Designing a minibinder against a Herpetosiphon flavodoxin-like protein

A surface that mixes nonpolar side chains with polar groups poses a double problem. A binder must fit the nonpolar parts closely enough to displace water, while replacing the hydrogen bonds of any polar group it covers. Here that surface is formed by helices, strands and loops of a flavodoxin-like domain-containing protein from Herpetosiphon. All the structures and binding effects below are computed, and only experiments could confirm them.

The target sequence is: MIAVYHLNAGSTGIEVRILAEAIRSARNLTWAATPAHADIFVLTGPIPLLLRPALMNVWRDFIVDRAPLIALGRASIDGHPFGRGGLAELPEIQVAAKIDGDPPTVTAIQAGIVQALNARTAKH

The starting binder, a helical design of 72 residues, is: SSEYQEKAEAILSEVIDEVIAEAEENGKDVSESSKEAMRKVKESIVELVENMGDIEIGKEAARDLMPFFVDD

Structure prediction before any mutation:
Amino acid sequence: MIAVYHLNAGSTGIEVRILAEAIRSARNLTWAATPAHADIFVLTGPIPLLLRPALMNVWRDFIVDRAPLIALGRASIDGHPFGRGGLAELPEIQVAAKIDGDPPTVTAIQAGIVQALNARTAKH
Amino acid sequence: SSEYQEKAEAILSEVIDEVIAEAEENGKDVSESSKEAMRKVKESIVELVENMGDIEIGKEAARDLMPFFVDD
């Protein structure tokens, strides 16, 4: 089982509902109950300026050495549609996969998870 | 705005308390530095809630971020 932990950084909830369907429809995916149990982290939302310090803290102190991080949806990638935000403005954070779409598809989410896990294995 | 801020503070403080209680139930000892880090994140989320006018977005962000600070 691959445990997925979701981080909402300002999303309206559509991406997490599609993520939930992707997890439910895959036999090898489940929700992580805590960050320590996560095999993969999935971030949604444009990362408003006020959340940036908390996210950087979490990245530096927890995520960077433990599991791959996926950016799910255009808002988390580049702050679309607001012209600023997302992980594009936080270059220290190294994402293992970017799952584009507004909203993304179930298939794209599952493919991005496989991509992120393959990147983890290659770094071993 | 003061009354809405107090409501947001109370709700987000409850999220912190729930995260600490769950961690302690699982045998973890939550440090004072971890608690202080969570309070700083709460302050940022209170400001976010005030700017967006949506407490539920703040609750969701807090529920997702606070567990990182108790998970050694």
């Amino acid at each position: 089982m691959i445990a997925v932990y979701h981080l909402n950084a300002g999303s309206t909830g559509i991406e997490v509902r599609i993520l939930a369907e992707a997890i439910r429809s895959a036999r090898n995916l489940t929700w992580a109950a805590t960050p320590a149990h996560a095999d993969i982290f999935v971030l949604t939302g444009p990362i408003p300026l006020l959340l940036r310090p908390a996210l950087m803290n979490v990245w530096r102190d927890f995520i960077v050495d433990r599991a791959p991080l996926i950016a799910l949806g255009r808002a988390s990638i580049d702050g679309h549609p607001f012209g600023r935000g997302g992980l594009a403005e936080l270059p220290e954070i190294q994402v293992a996969a970017k799952i584009d779409g507004d909203p993304p598809t179930v298939t794209a989410i599952q493919a991005g998870i496989v991509q992120a896990l393959n990147a983890r294995t290659a770094k071993h | 705005s003061s009354e809405y801020q107090e409501k947001a503070e109370a709700i987000l403080s409850e999220v912190i308390d729930e995260v600490i209680a769950e961690a302690e139930e699982n045998g973890k000892d939550v440090s004072e530095s971890s608690k202080e880090a969570m309070r700083k994140v709460k302050e940022s989320i209170v400001e976010l809630v005030e700017n967006m006018g949506d407490i539920e977005i703040g609750k969701e962000a807090a529920r997702d971020l606070m567990p990182f600070f108790v998970d050694d």

Each candidate makes one change to the running best, which at first is the starting binder. That design has no reliably predicted position on the target.

1. Looking at E47->W, the predicted binding verdict is unfavorable. The change replaces an acidic side chain in the binder's second helix with a large aromatic one. Neither version settles into a dependable pose, so there are no contacts to explain the decline. E47 stays.

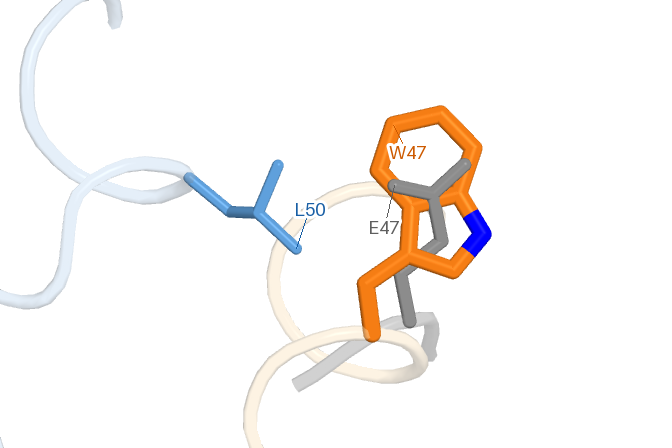
Close-up of E47->W with target L50, showing the old side chain in gray, the new one in orange and the target in blue. The close-ups each come from a single predicted structure, whose polar contacts are dashed; the description keeps to bonds found in a majority of the models.

2. In silico, V41->A should lower affinity for the target. Alanine removes two methyl groups from this position in the second helix, leaving less nonpolar surface. The binder's placement is uncertain both before and after, so the loss cannot be traced to a contact. V41 is retained.

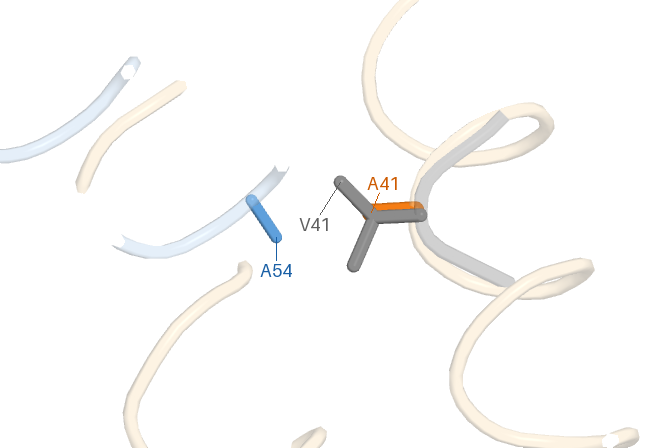
Close-up of V41->A with target A54.

3. With F69->Y, the binder is predicted to be tighter than the running best. A credible pose now appears, with Y69 in the third helix lying against target V58. Tyrosine keeps the ring and adds a hydroxyl, which might suit a partly exposed position, though no hydrogen bond to the target is seen to explain the gain. Y69 is carried forward.

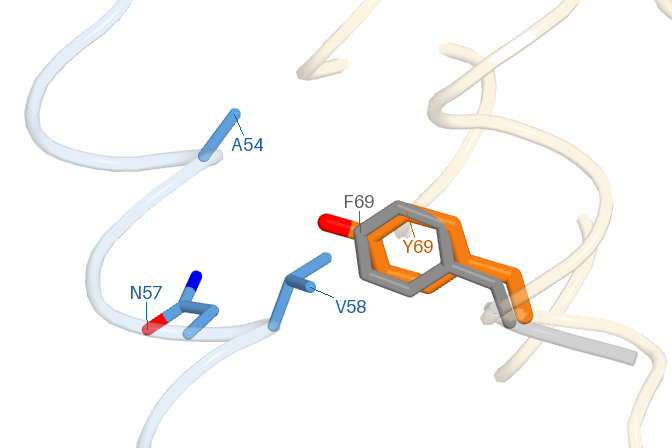
Close-up of F69->Y with target A54, N57 and V58.

4. Looking at D64->E, the computed verdict is strongly unfavorable. In the third helix, D64 makes a backbone hydrogen bond with target Y5, rests on target L7 and hydrogen-bonds to the backbone of target N8. Glutamate keeps the charge but adds a methylene, and the pose becomes unreliable. Hydrogen bonding along this target strand probably requires aspartate's shorter reach, so D64 stays.

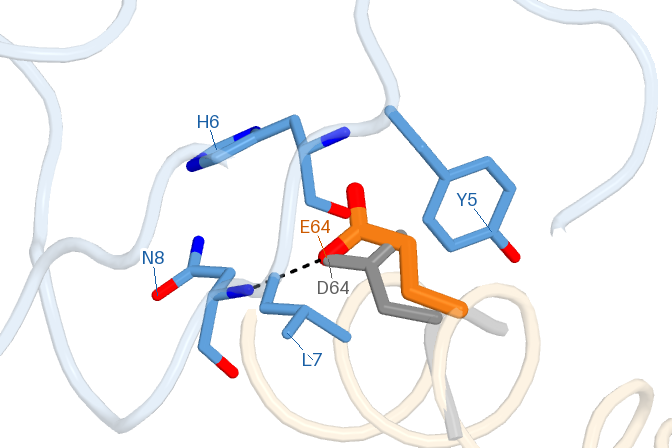
Close-up of D64->E with target Y5, H6, L7 and N8.

5. In silico, V41->I should weaken binding. Both valine and isoleucine sit against target A54, so the extra carbon finds no new partner, and the contacts alone do not explain the drop. Since alanine also did worse, valine may be about the right size here, and it remains.

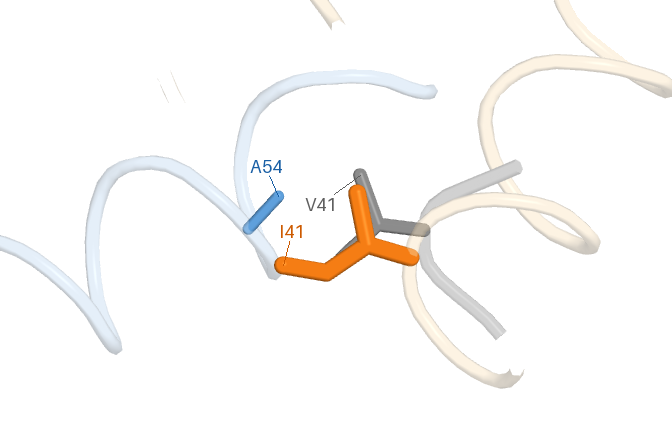
Close-up of V41->I with target A54.

6. F68->Y gives a binder predicted to be much looser than the running best. From the third helix, F68 nestles among target Y5, L7, P35, F41, V58, F62 and I63, a largely nonpolar pocket. With tyrosine, no trustworthy pose remains. The hydroxyl probably crowds the pocket or is buried without a partner, so an addition that helped one residue away hurts here. F68 is kept.

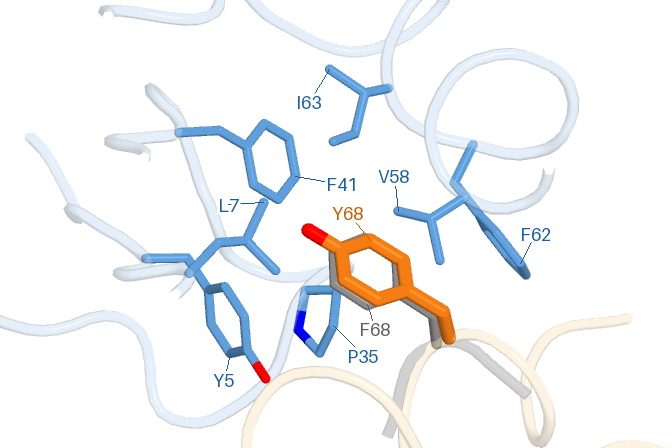
Close-up of F68->Y, laid onto the earlier design's pose, with target Y5, L7, P35, F41, V58, F62 and I63.

7. Looking at L65->A, the predicted verdict is heavily unfavorable. L65 extends from the third helix to target V58, whereas the alanine version has no well-defined placement. Alanine suits helices, so the likelier cause is the loss of nonpolar bulk, against the target and perhaps within the binder. L65 stays.

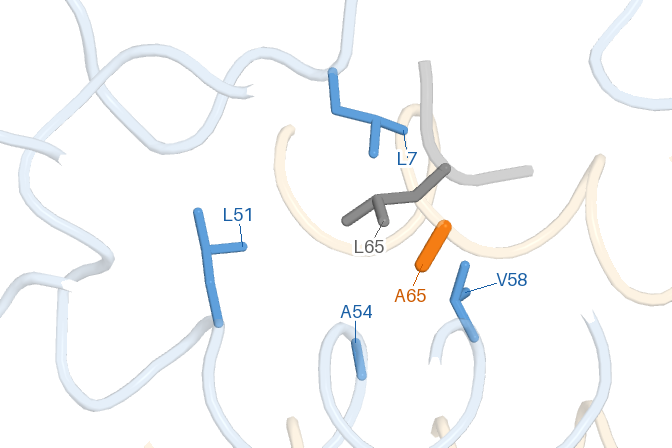
Close-up of L65->A with target L7, L51, A54 and V58.

8. In silico, L48->M should raise affinity for the target. Leucine at this second-helix position touches target P48, L50 and L51, while methionine keeps P48 and L51 and lets go of L50. Its flexible, unbranched chain may fit this nonpolar patch more comfortably, a reminder that touching more residues need not mean fitting better. M48 joins Y69 in the running best.

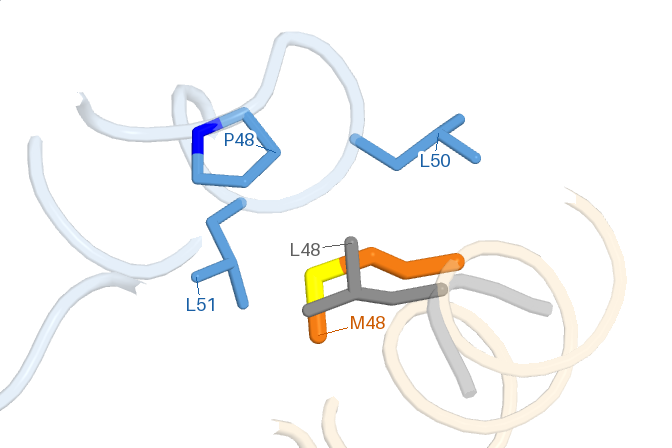
Close-up of L48->M with target P48, L50 and L51.

9. With F68->N, the binder is expected to be far looser than the running best. A small polar amide replaces the ring that fills the target pocket around F41 and F62, and the pose is no longer dependable. Asparagine would probably leave space empty and give up water with little in return. F68 remains.

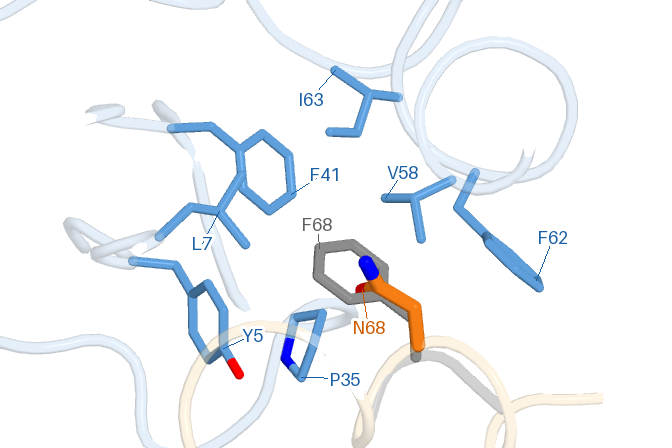
Close-up of F68->N, laid onto the earlier design's pose, with target Y5, L7, P35, F41, V58, F62 and I63.

10. Looking at F68->L, the computed verdict is sharply unfavorable. Leucine is nonpolar, yet it too fails to give a reliable pose in place of phenylalanine's pocket contacts. Hydrophobicity alone therefore seems insufficient, and the size and flat shape of the ring probably matter among the target's aromatic residues. F68 is retained.

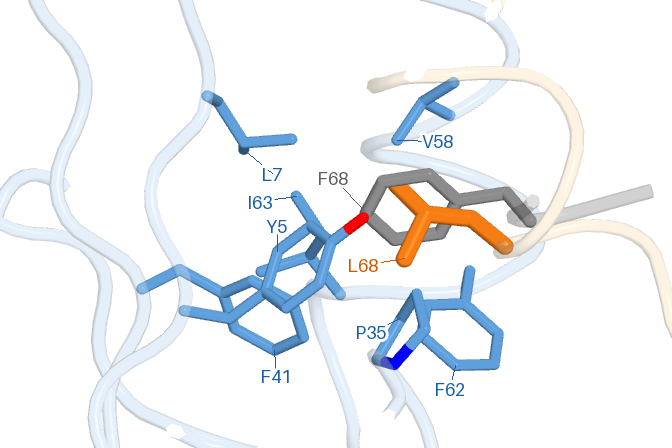
Close-up of F68->L with target Y5, L7, P35, F41, V58, F62 and I63.

11. In silico, I45->E should greatly lower affinity. I45, in the second helix, only grazes target L51, yet glutamate leaves the binder without a convincing placement. So light a contact hardly explains so large a loss. A charge beside the target's leucine may be costly, or isoleucine may help hold the binder's helices together. I45 stays.

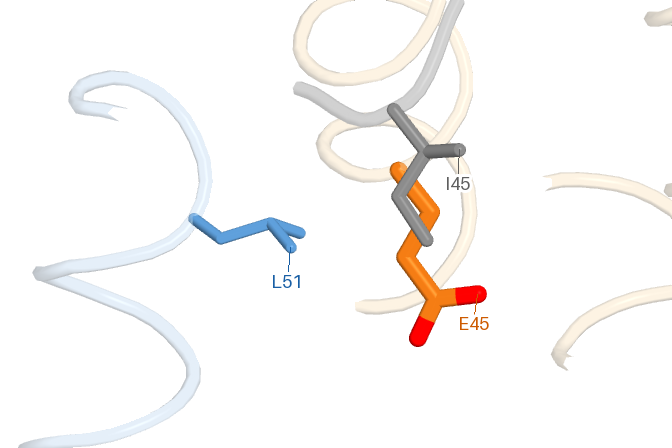
Close-up of I45->E, laid onto the earlier design's pose, with target L51.

12. S44->Y yields a binder predicted to be looser than the running best. Serine in the second helix brushes target L50, whereas tyrosine leans on target P53. Elsewhere, binder E60 loses its packing against target N8. The bulky ring may shift the binder enough to cost more than its new contact earns, and S44 is kept.

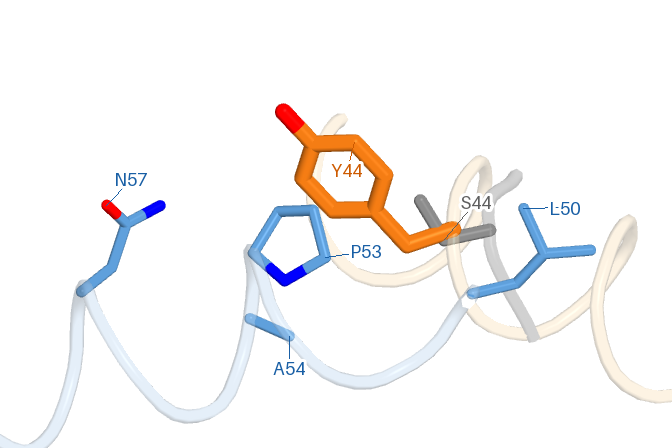
Close-up of S44->Y with target L50, P53, A54 and N57.

13. Looking at D71->R, the predicted verdict is roughly neutral. D71, in the binder's tail, lies against target P35 and A36 and hydrogen-bonds to the A36 backbone, while arginine makes no lasting contact. Binder L65 meanwhile gains target L7, and binder Y69 loses target F62. These shifts may cancel, or the tail may contribute little. With no clear gain, D71 stays.

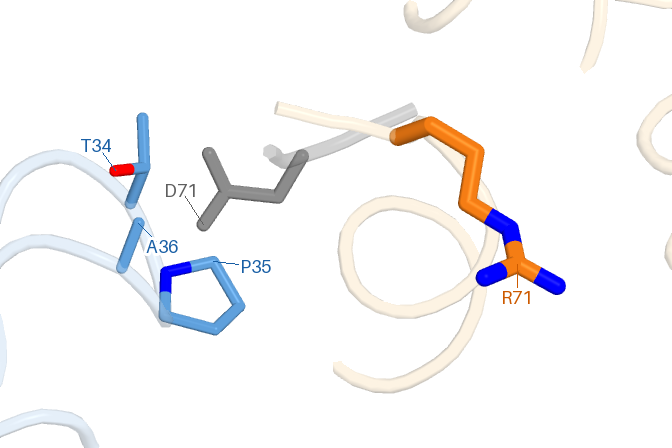
Close-up of D71->R with target T34, P35 and A36.

14. In silico, F68->D should reduce affinity drastically. Aspartate offers a short, charged side chain to the pocket lined by target L7, F41, V58 and F62, and no reliable pose survives. Burying a carboxylate is expensive, and like the other replacements it presumably cannot match the fit of a plain phenyl ring. F68 remains.

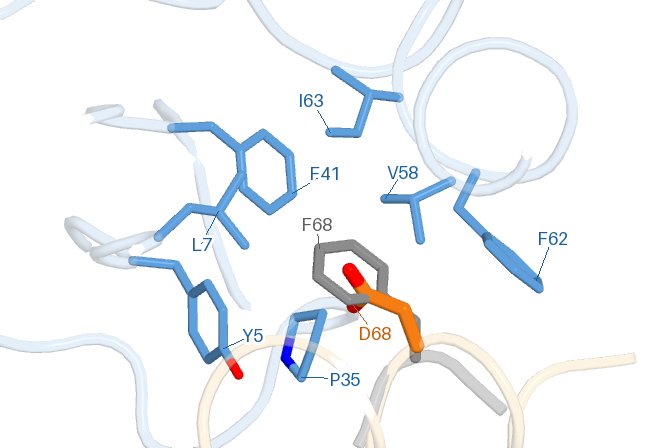
Close-up of F68->D, laid onto the earlier design's pose, with target Y5, L7, P35, F41, V58, F62 and I63.

15. With E47->I, the binder is predicted to be much looser than the running best. E47 rests on target L50, but with isoleucine the placement becomes uncertain. A nonpolar residue might seem a natural neighbor for leucine. Isoleucine branches close to the backbone, however, and may sit awkwardly at this point in the second helix. The change is dropped.

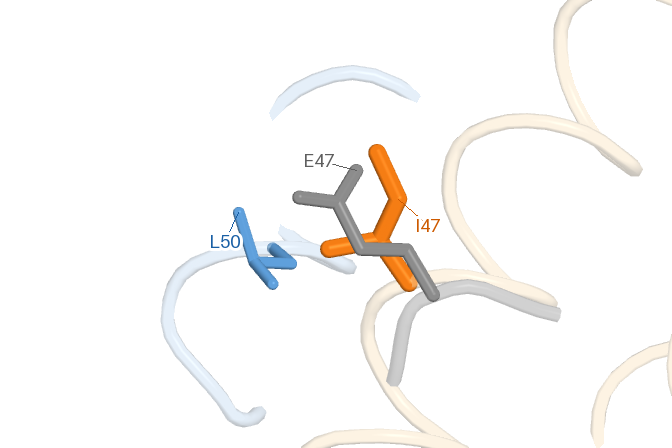
Close-up of E47->I with target L50.

16. Looking at E47->L, the computed verdict is favorable. Leucine makes only glancing contact with target L50, less than glutamate did, so added packing does not explain the gain. It may help by removing a charge beside a nonpolar patch while supporting the helix, without isoleucine's early branch or tryptophan's bulk. L47 is carried forward with M48 and Y69.

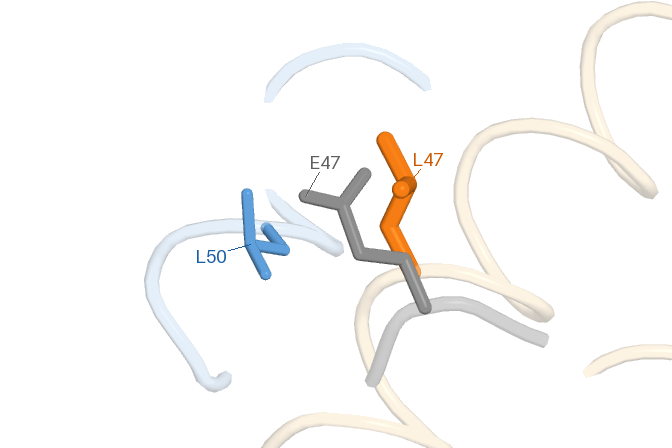
Close-up of E47->L with target L50.

17. In silico, M48->L should lower affinity steeply. Methionine lies against target P48 and L51, and restoring leucine leaves no dependable pose. This agrees with the earlier preference for methionine's flexible chain. Leucine did support a pose when binder position 47 was glutamate, so the neighboring positions probably influence each other. M48 stays.

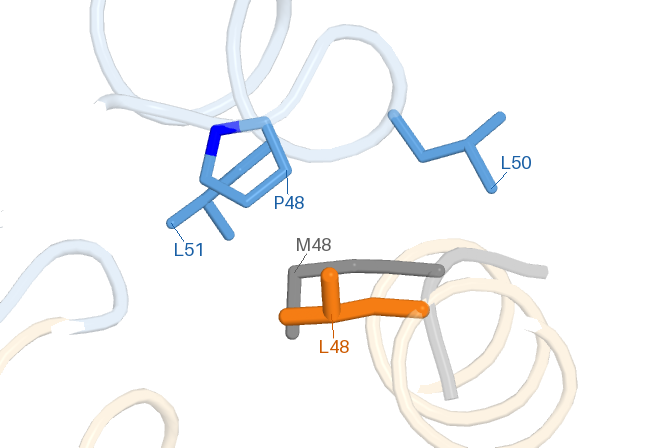
Close-up of M48->L with target P48, L50 and L51.

The best design overall is candidate 16, which carries E47->L/L48->M/F69->Y. It has a confidently modelled interface and is predicted to bind far better than the starting design.

Its sequence is: SSEYQEKAEAILSEVIDEVIAEAEENGKDVSESSKEAMRKVKESIVLMVENMGDIEIGKEAARDLMPFYVDD

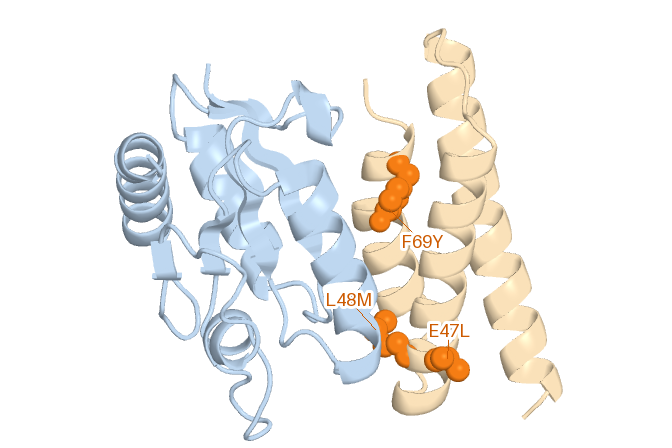
The whole final complex, with the target in pale blue, the binder in pale orange and the side chains that differ from the start as orange spheres.

On the binder's third helix, the predictions favor phenylalanine at 68 in the target pocket around L7, F41, V58 and F62, and a short aspartate at 64 along the target strand from Y5 to N8. They also favor leucine's bulk at 65, against target L51 and V58, and tyrosine at 69, against target V58 and F62.

On the second helix, they favor nonpolar side chains of particular shapes: valine at 41 on target A54, isoleucine at 45 on target L51, flexible methionine at 48 on target P48 and L51, and leucine at 47 near the margin. Binder M52, I57, E60, A61 and P67 also meet the target, but their preferences are untested. Position 71 appears more tolerant, accepting a charge reversal.

The predictions argue against smaller or more polar residues at 68, a longer acid at 64, trimming 65, resizing 41, a negative charge at 45, a bulky ring at 44, isoleucine or tryptophan at 47, and leucine at 48. In these models, the target wants a close fit in shape, and even a chemically similar replacement can be costly.